Interviewer: The target is an aspartyl beta-hydroxylase from Campylobacterota, possibly a single domain of it: MNKKQSFLELPFEFDTARLIDDLAVVSSDDWVDHQNRSAYDGSWHVTSLTSTNGTTKQIVAFENQTYYDTPLLKKTTYIKSVLDTFQTKIEAVRFMKLGANSTIKEHTDRGSCFDEGYARIHIPITTNSDVEFILNGIKTKMDIGKCYYIDADAPHSVVNSGNSERVHLLIDCHINKWMKDIFKKAGFIEKTYKYDDKSINDANVDEIISSLKALNTEISLNMAQKLEEKKDYYVS

The starting design is a 79-residue minibinder: SKKEELEKQLQKPILYFILGVMSKLRKFKEYPERVKPAIAKQKELIDQYYAGELTIREVDQAGMQYLDEQVEKYEKENQ

Structure prediction before any mutation:
């Protein structure tokens, strides 16, 4: 039931001409086919401005890892100041390019959401009127140079039936106190969950606990115990 | 500590796998019997992680792949 808050415009706007100038420094050799080949039709390319090994070719967004500037970031003149806007820990920073007549099929990026302590930020650089972004069943519109939070854990798809490329700057970052204040200012309302997870509720928790106990590792037993404590917390 | 941090990273793959078993396999007949081999598979992946054979991401990917394979198998059995 988070459809209304899956998409949020943040109170930042960036210089589109400078973003385009920085995009233009990307060489054809820096672009890599997106790793999930079955998830798209046509052309979907990525290049990294930060990555876990410091190269443009490492395009996978890993959580809780150290990220290093790539040679591409060092060639840019504006992106670093864009990143400095965000007073939080920044992880993957990437350009993502969806080609003309290309489709990203509906999918989820598990864990990439506010509730998990992460924000995937989109700053559109190029787009066209024939791009259709559907997030959580709702058509959304993203304007160049503006800044958006996307709940990537929710189902989303993109169709570019236009004749030009759609390129976004993606910034994966942590939700800290500064970011929470920005989200609140933008109208975001934090939800609380009895079991500290949106996927766990009174209807399913008993089976989850049973499976965790059956798995019978130190971690899974600790997880089960924590759920049992939360379950009993509201007994009156 | 480094062990405690690594174990915390394993919590999400474990939870997501269990949720995947419940959401993807429950619709098939003999569901309770199908939970046991899924749990055994997850235990195998966790053991491989501790042995240094798999990364956290590989544990998660292999778990999801296993579930997709079971769905395909059980759909054919229900034809």
């Amino acid at each position: 039931m988070n459809k209304k808050q899956s998409f949020l415009e943040l109170p930042f706007e960036f210089d589109t001409a400078r973003l385009i100038d920085d995009l233009a420094v990307v060489s054809s050799d820096d672009w890599v086919d997106h790793q999930n080949r079955s998830a798209y039709d046509g052309s979907w390319h990525v290049t990294s401005l930060t990555s876990t090994n410091g190269t443009t070719k490492q395009i996978v967004a890993f959580e809780n890892q150290t990220y290093y500037d790539t040679p591409l970031l060092k060639k840019t003149t504006y992106i670093k100041s864009v990143l400095d806007t965000f007073q939080t820990k920044i992880e993957a920073v990437r350009f993502m390019k969806l080609g003309a007549n290309s489709t990203i099929k509906e999918h989820t990026d598990r864990g990439s959401c506010f509730d998990e302590g992460y924000a995937r930020i989109h700053i559109p650089i190029t787009t066209n009127s024939d791009v259709e972004f559907i997030l959580n069943g709702i058509k959304t519109k993203m304007d160049i140079g503006k800044c958006y939070y996307i709940d990537a854990d929710a189902p989303h798809s993109v169709v570019n039936s236009g004749n030009s490329e759609r390129v976004h700057l993606l910034i994966d970052c942590h939700i800290n106190k500064w970011m929470k204040d920005i989200f609140k200012k933008a109208g975001f309302i934090e939800k609380t969950y009895k079991y500290d997870d949106k996927s766990i509720n009174d209807a399913n928790v008993d089976e989850i606990i049973s499976s965790l106990k059956a798995l019978n590792t130190e971690i899974s037993l600790n997880m089960a115990q924590k759920l049992e404590e939360k379950k009993d917390y509201y007994v009156s | 500590s480094k062990k405690e941090e690594l174990e915390k990273q394993l919590q999400k793959p474990i939870l997501y796998f269990i949720l995947g078993v419940m959401s993807k396999l429950r619709k098939f007949k003999e569901y309770p019997e199908r939970v046991k081999p899924a749990i055994a598979k997850q235990k195998e992946l966790i053991d491989q992680y501790y042995a240094g054979e798999l990364t956290i991401r590989e544990v998660d990917q292999a778990g999801m792949q296993y579930l997709d394979e079971q769905v395909e198998k059980y759909e054919k059995e229900n034809q």

Where do they meet?

Designer: The binder's first helix lies against target Ile200, Ile208, Leu212, Leu215, Ile219 and Met223, with salt bridges to Glu116, Asp197 and Glu207. Its second helix also covers target Leu215, and its third reaches target Phe62 and Arg110. All structures and binding effects here are computed, not measured.

Interviewer: What does Lys43Phe do in the binder's second helix?

Designer: Lys43 rests against target Leu215 and Thr217. The candidate comes out level in the prediction, so lysine stays. Phenylalanine touches the same pair, apparently adding nothing useful.

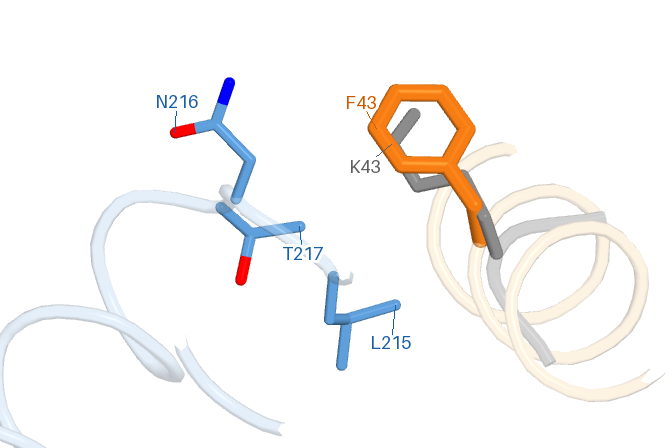
Lys43Phe, with the old side chain gray, the new one orange, and target Leu215, Asn216 and Thr217 blue. Only one of the repeated predictions is pictured each time, with dashes for its possible hydrogen bonds; the description keeps to bonds found in a majority of the models.

Interviewer: And Ile18Gln, in the first helix?

Designer: Ile18 sits against target Ile208, Ser211 and Leu212. This candidate is predicted to bind more weakly and is dropped. Glutamine hydrogen-bonds to the serine but loses both hydrophobic neighbours, probably a poor trade.

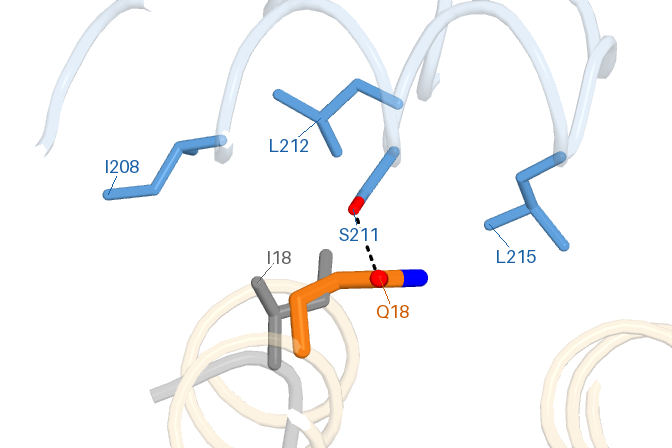
Ile18Gln beside target Ile208, Ser211, Leu212 and Leu215.

Interviewer: What about Tyr50Arg?

Designer: Tyr50, in the second helix, only grazes target Ile219. Predicted binding holds steady, and tyrosine remains. Arginine merely brushes target Thr217 and Glu218, suggesting a peripheral position.

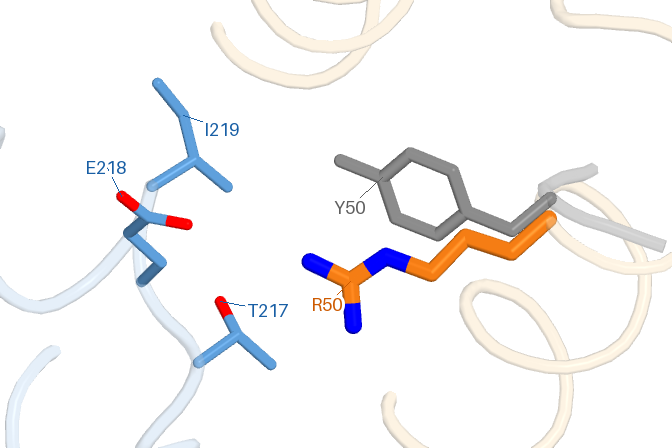
Tyr50Arg near target Thr217, Glu218 and Ile219.

Interviewer: How does Leu10Ile fare?

Designer: Leu10, in the first helix, scarcely reaches target Ile219. The model sees no real difference, so leucine stays. Isoleucine makes fuller contact with that residue, without evident benefit.

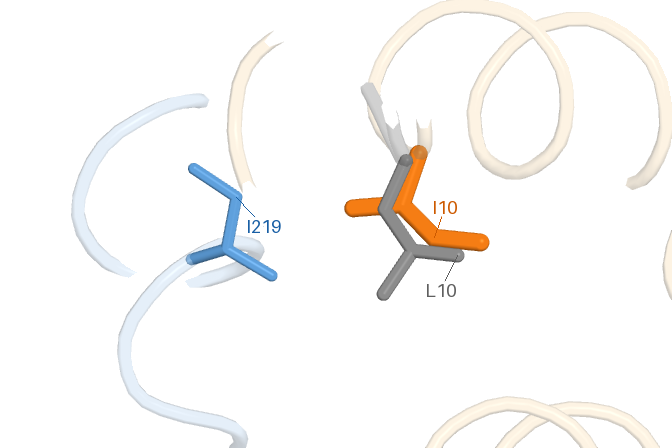
Leu10Ile next to target Ile219.

Interviewer: And Gln11Glu next door?

Designer: Gln11 lies against target Ile219 and Met223. The candidate ties with the running best in the prediction and is set aside. Glutamate keeps both contacts and adds a salt bridge to target Lys226, perhaps offset by the cost of shedding water.

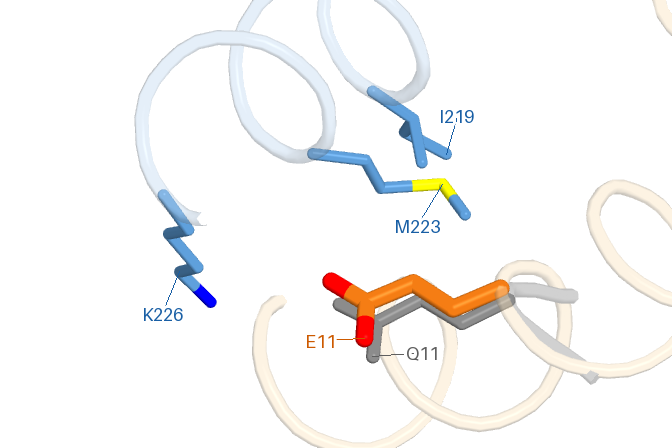
Gln11Glu with target Ile219, Met223 and Lys226.

Interviewer: What happens with Ile18Val?

Designer: This shortens the side chain touching target Ile208, Ser211 and Leu212. It is a predicted loss, so isoleucine stays. Valine reaches the same residues, and binder Leu15 gains contact with target Asp197, but the smaller side chain probably fills the space less well.

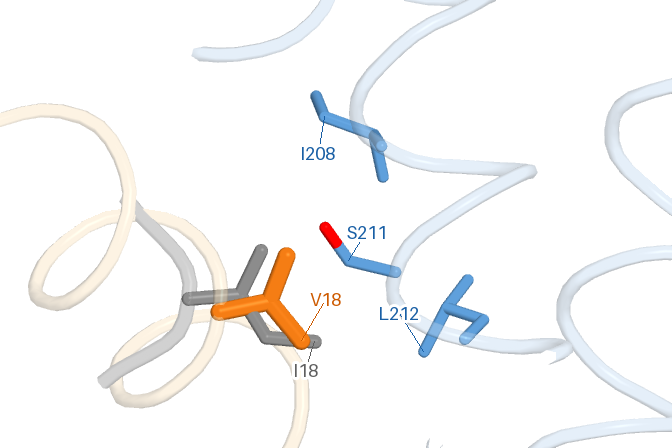
Ile18Val against target Ile208, Ser211 and Leu212.

Interviewer: What about reversing a charge with Glu7Lys?

Designer: Glu7, early in the first helix, touches target Ile219 and sits near the similarly charged Glu218. The prediction is essentially unchanged, and glutamate remains. Lysine forms a salt bridge with target Glu218 but leaves Ile219, effects that may cancel.

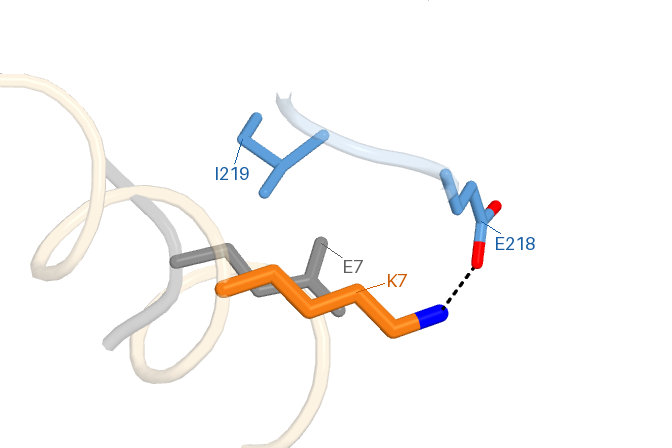
Glu7Lys near target Glu218 and Ile219.

Interviewer: And Leu19Val?

Designer: Leu19, in the first helix, contacts target Ser199 and Ile208. The candidate comes out ahead in the prediction and becomes the running best. Valine keeps only the serine contact, while binder Leu15 picks up target Asp197. These contacts do not clearly explain the gain.

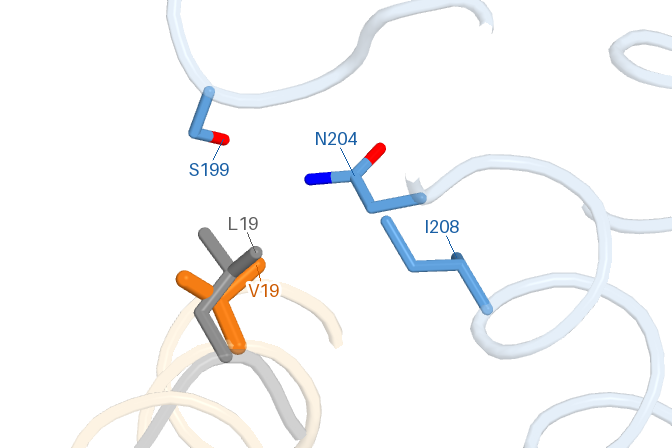
Leu19Val with target Ser199, Asn204 and Ile208.

Interviewer: What does Leu15Asp do?

Designer: Leu15 now rests on target Asp197 and Ile200. The candidate is far less likely to bind, by the model, and is discarded. No reliable binding arrangement emerges. Aspartate plausibly sacrifices hydrophobic packing while placing one negative charge beside another.

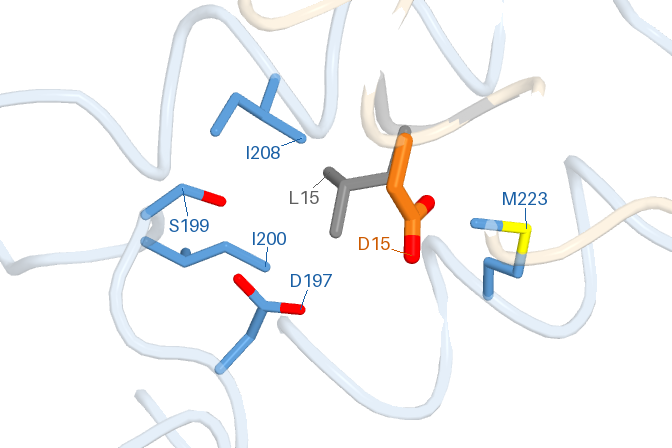
Leu15Asp laid onto the earlier design's pose, near target Asp197, Ile200 and Ile208.

Interviewer: And its neighbour, with Ile14Trp?

Designer: Ile14 nestles against target Leu215 and Met223. The predicted loss is large, so isoleucine stays. The model cannot place this binder with confidence; tryptophan may be too bulky for the space.

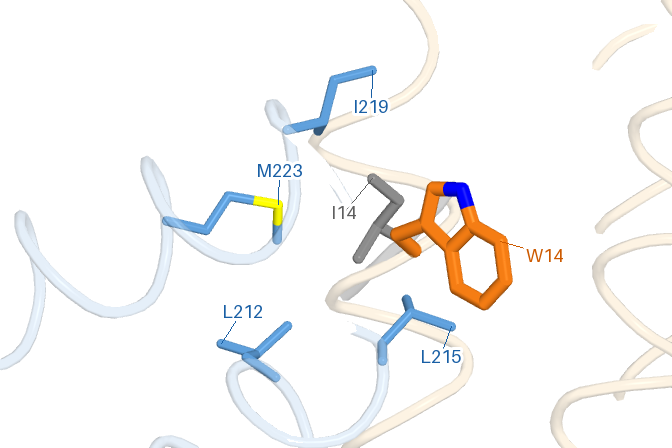
Ile14Trp among target Leu212, Leu215, Ile219 and Met223.

Interviewer: How about Pro13Val/Tyr16Trp/Lys43Arg together?

Designer: Pro13 has no consistent target contact, Tyr16 leans on target Arg110, and Lys43 now touches target Thr217. The candidate is predicted to bind more tightly and becomes the running best. Val13 also lacks a steady partner, Trp16 keeps the arginine contact, and Arg43 keeps the threonine while hydrogen-bonding to the backbone of target Leu215 and Asn216. Those bonds, a broader ring against a cation, or a helix relieved of proline could each help, but this candidate cannot separate them.

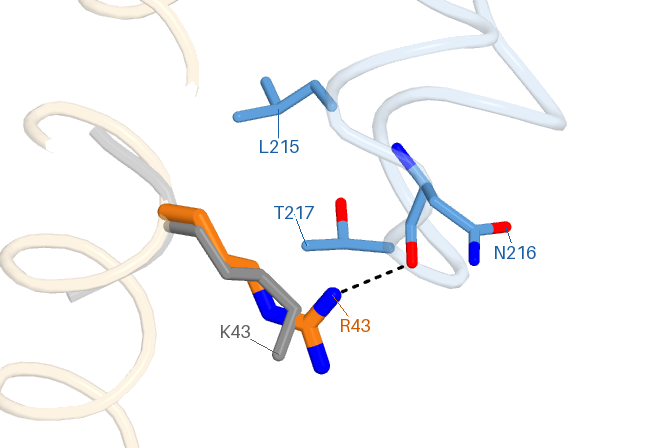
Lys43Arg beside target Leu215, Asn216 and Thr217.

Interviewer: What if Val19Leu restores the original residue?

Designer: Val19 touches target Ser199. Predicted binding is about the same, so valine stays. Leucine touches that serine without regaining target Ile208, and binder Met22 loses target Asn204. Valine's earlier advantage seems to depend on the surrounding sequence.

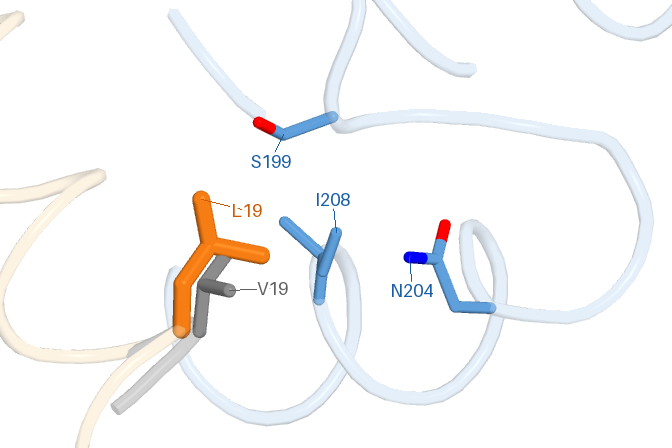
Val19Leu with target Ser199, Asn204 and Ile208.

Interviewer: And Gln11Glu in this background?

Designer: Gln11 still lies against target Ile219 and Met223. The prediction again shows a tie, and glutamine remains. Glutamate keeps both contacts, this time without a salt bridge, so packing may matter more here than charge.

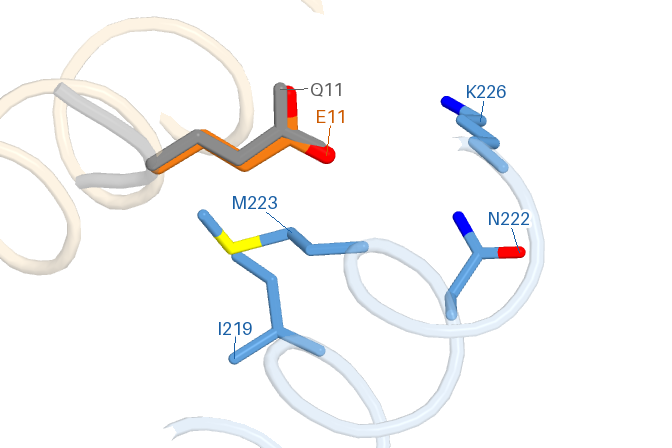
Gln11Glu near target Ile219, Asn222, Met223 and Lys226.

Interviewer: What does Arg43Lys do alone?

Designer: Arg43 bonds to the backbone of target Leu215 and Asn216 and touches Thr217. The candidate comes out even in the prediction, so arginine stays. Lysine retains only the threonine contact, and binder Ile14 trades target Leu215 for Ile219. The backbone bonds therefore seem dispensable, pointing to Pro13Val, Tyr16Trp or both for the earlier gain.

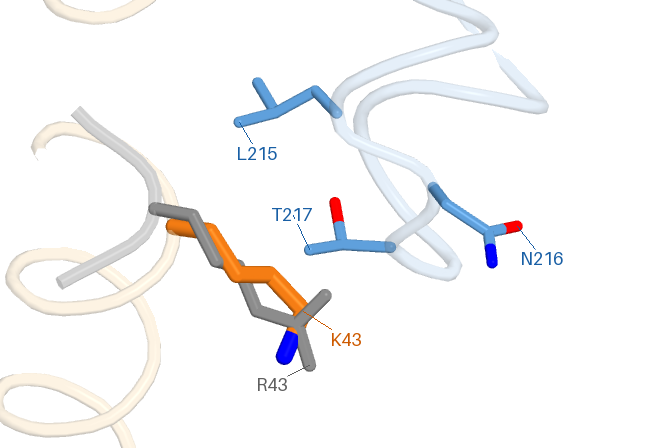
Arg43Lys beside target Leu215, Asn216 and Thr217.

Interviewer: And Leu10Glu/Lys12Leu/Arg26Lys, all in the first helix?

Designer: Leu10 now rests on target Ile219. Lys12 forms salt bridges with target Glu116 and Asp197, and Arg26 with target Glu207. The candidate falls far behind in the prediction and is dropped. It has no dependable modelled placement. Removing the positive charge between two acids is a plausible cause, though glutamate beside a hydrophobic residue could also hurt.

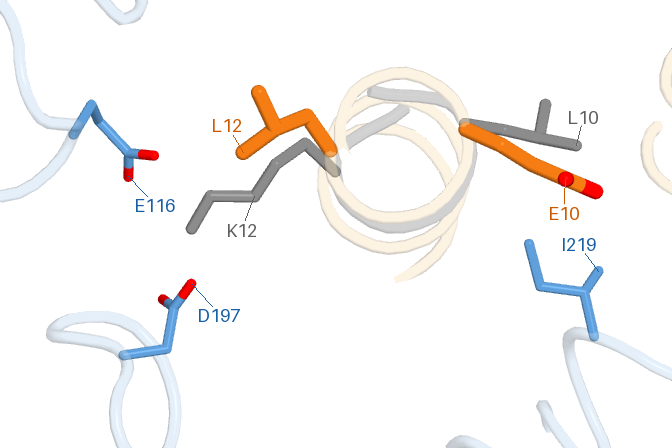
Lys12Leu and Leu10Glu laid onto the earlier design's pose, with target Glu116, Asp197 and Ile219.

Interviewer: What about Arg43Phe?

Designer: This replaces the arginine that meets target Thr217 and the backbone of Leu215 and Asn216. There is neither a predicted gain nor a loss, and arginine remains. Phenylalanine lies against target Leu215 and Thr217, while binder Ile14 again swaps target Leu215 for Ile219. The position appears to accept quite different chemistry.

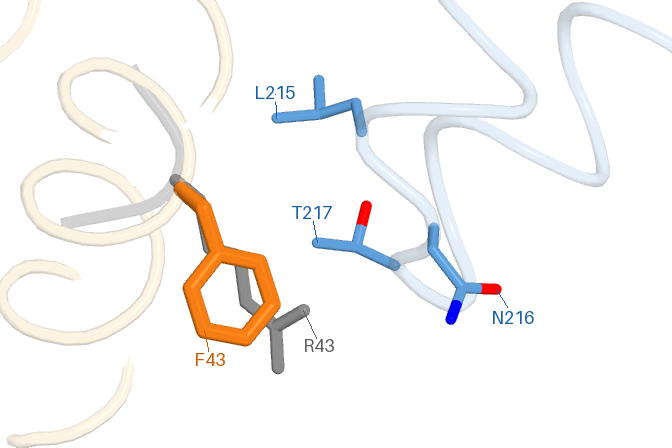
Arg43Phe with target Leu215, Asn216 and Thr217.

Interviewer: And Arg26Lys by itself?

Designer: Arg26 pairs with target Glu207. Modelled binding hardly moves, so arginine stays. Lysine preserves the salt bridge, suggesting that the triple change's loss comes from Leu10Glu, Lys12Leu or both.

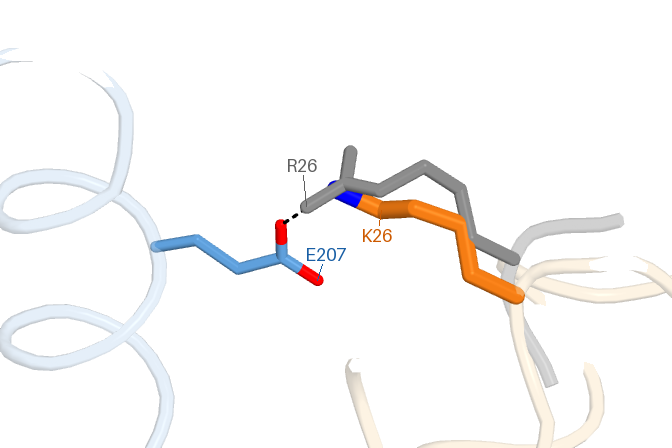
Arg26Lys opposite target Glu207.

Interviewer: Which design is best overall?

Designer: The one carrying Pro13Val/Tyr16Trp/Leu19Val/Lys43Arg, which has a confidently modelled interface and is predicted to bind more tightly than the start: SKKEELEKQLQKVILWFIVGVMSKLRKFKEYPERVKPAIAKQRELIDQYYAGELTIREVDQAGMQYLDEQVEKYEKENQ

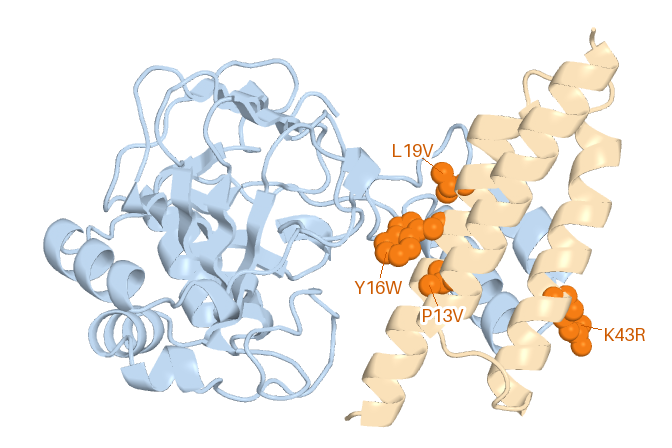
The final complex, with the target pale blue, the binder pale orange and side chains that differ from the start as orange spheres.

Interviewer: What does this target want from a binder?

Designer: The predictions favor a closely fitted hydrophobic face on the first helix: Ile14 against target Leu215 and Met223, Leu15 against target Ile200, and Ile18 against target Ile208 and Leu212. They disfavor great bulk at binder position 14, an acid at 15, and a polar or smaller side chain at 18.

Around that face, they favor keeping positive charges opposite the target's acids, with arginine or lysine at binder position 26 and probably lysine at 12. Avoid pairing Lys12Leu with Leu10Glu. Val13 and Trp16 are favored together, their separate contributions unknown, while Val19 beats leucine in only one background. Binder positions 7, 11, 43 and 50 tolerate the changes tried, but extra salt bridges or hydrogen bonds at these edges bring no clear predicted gain.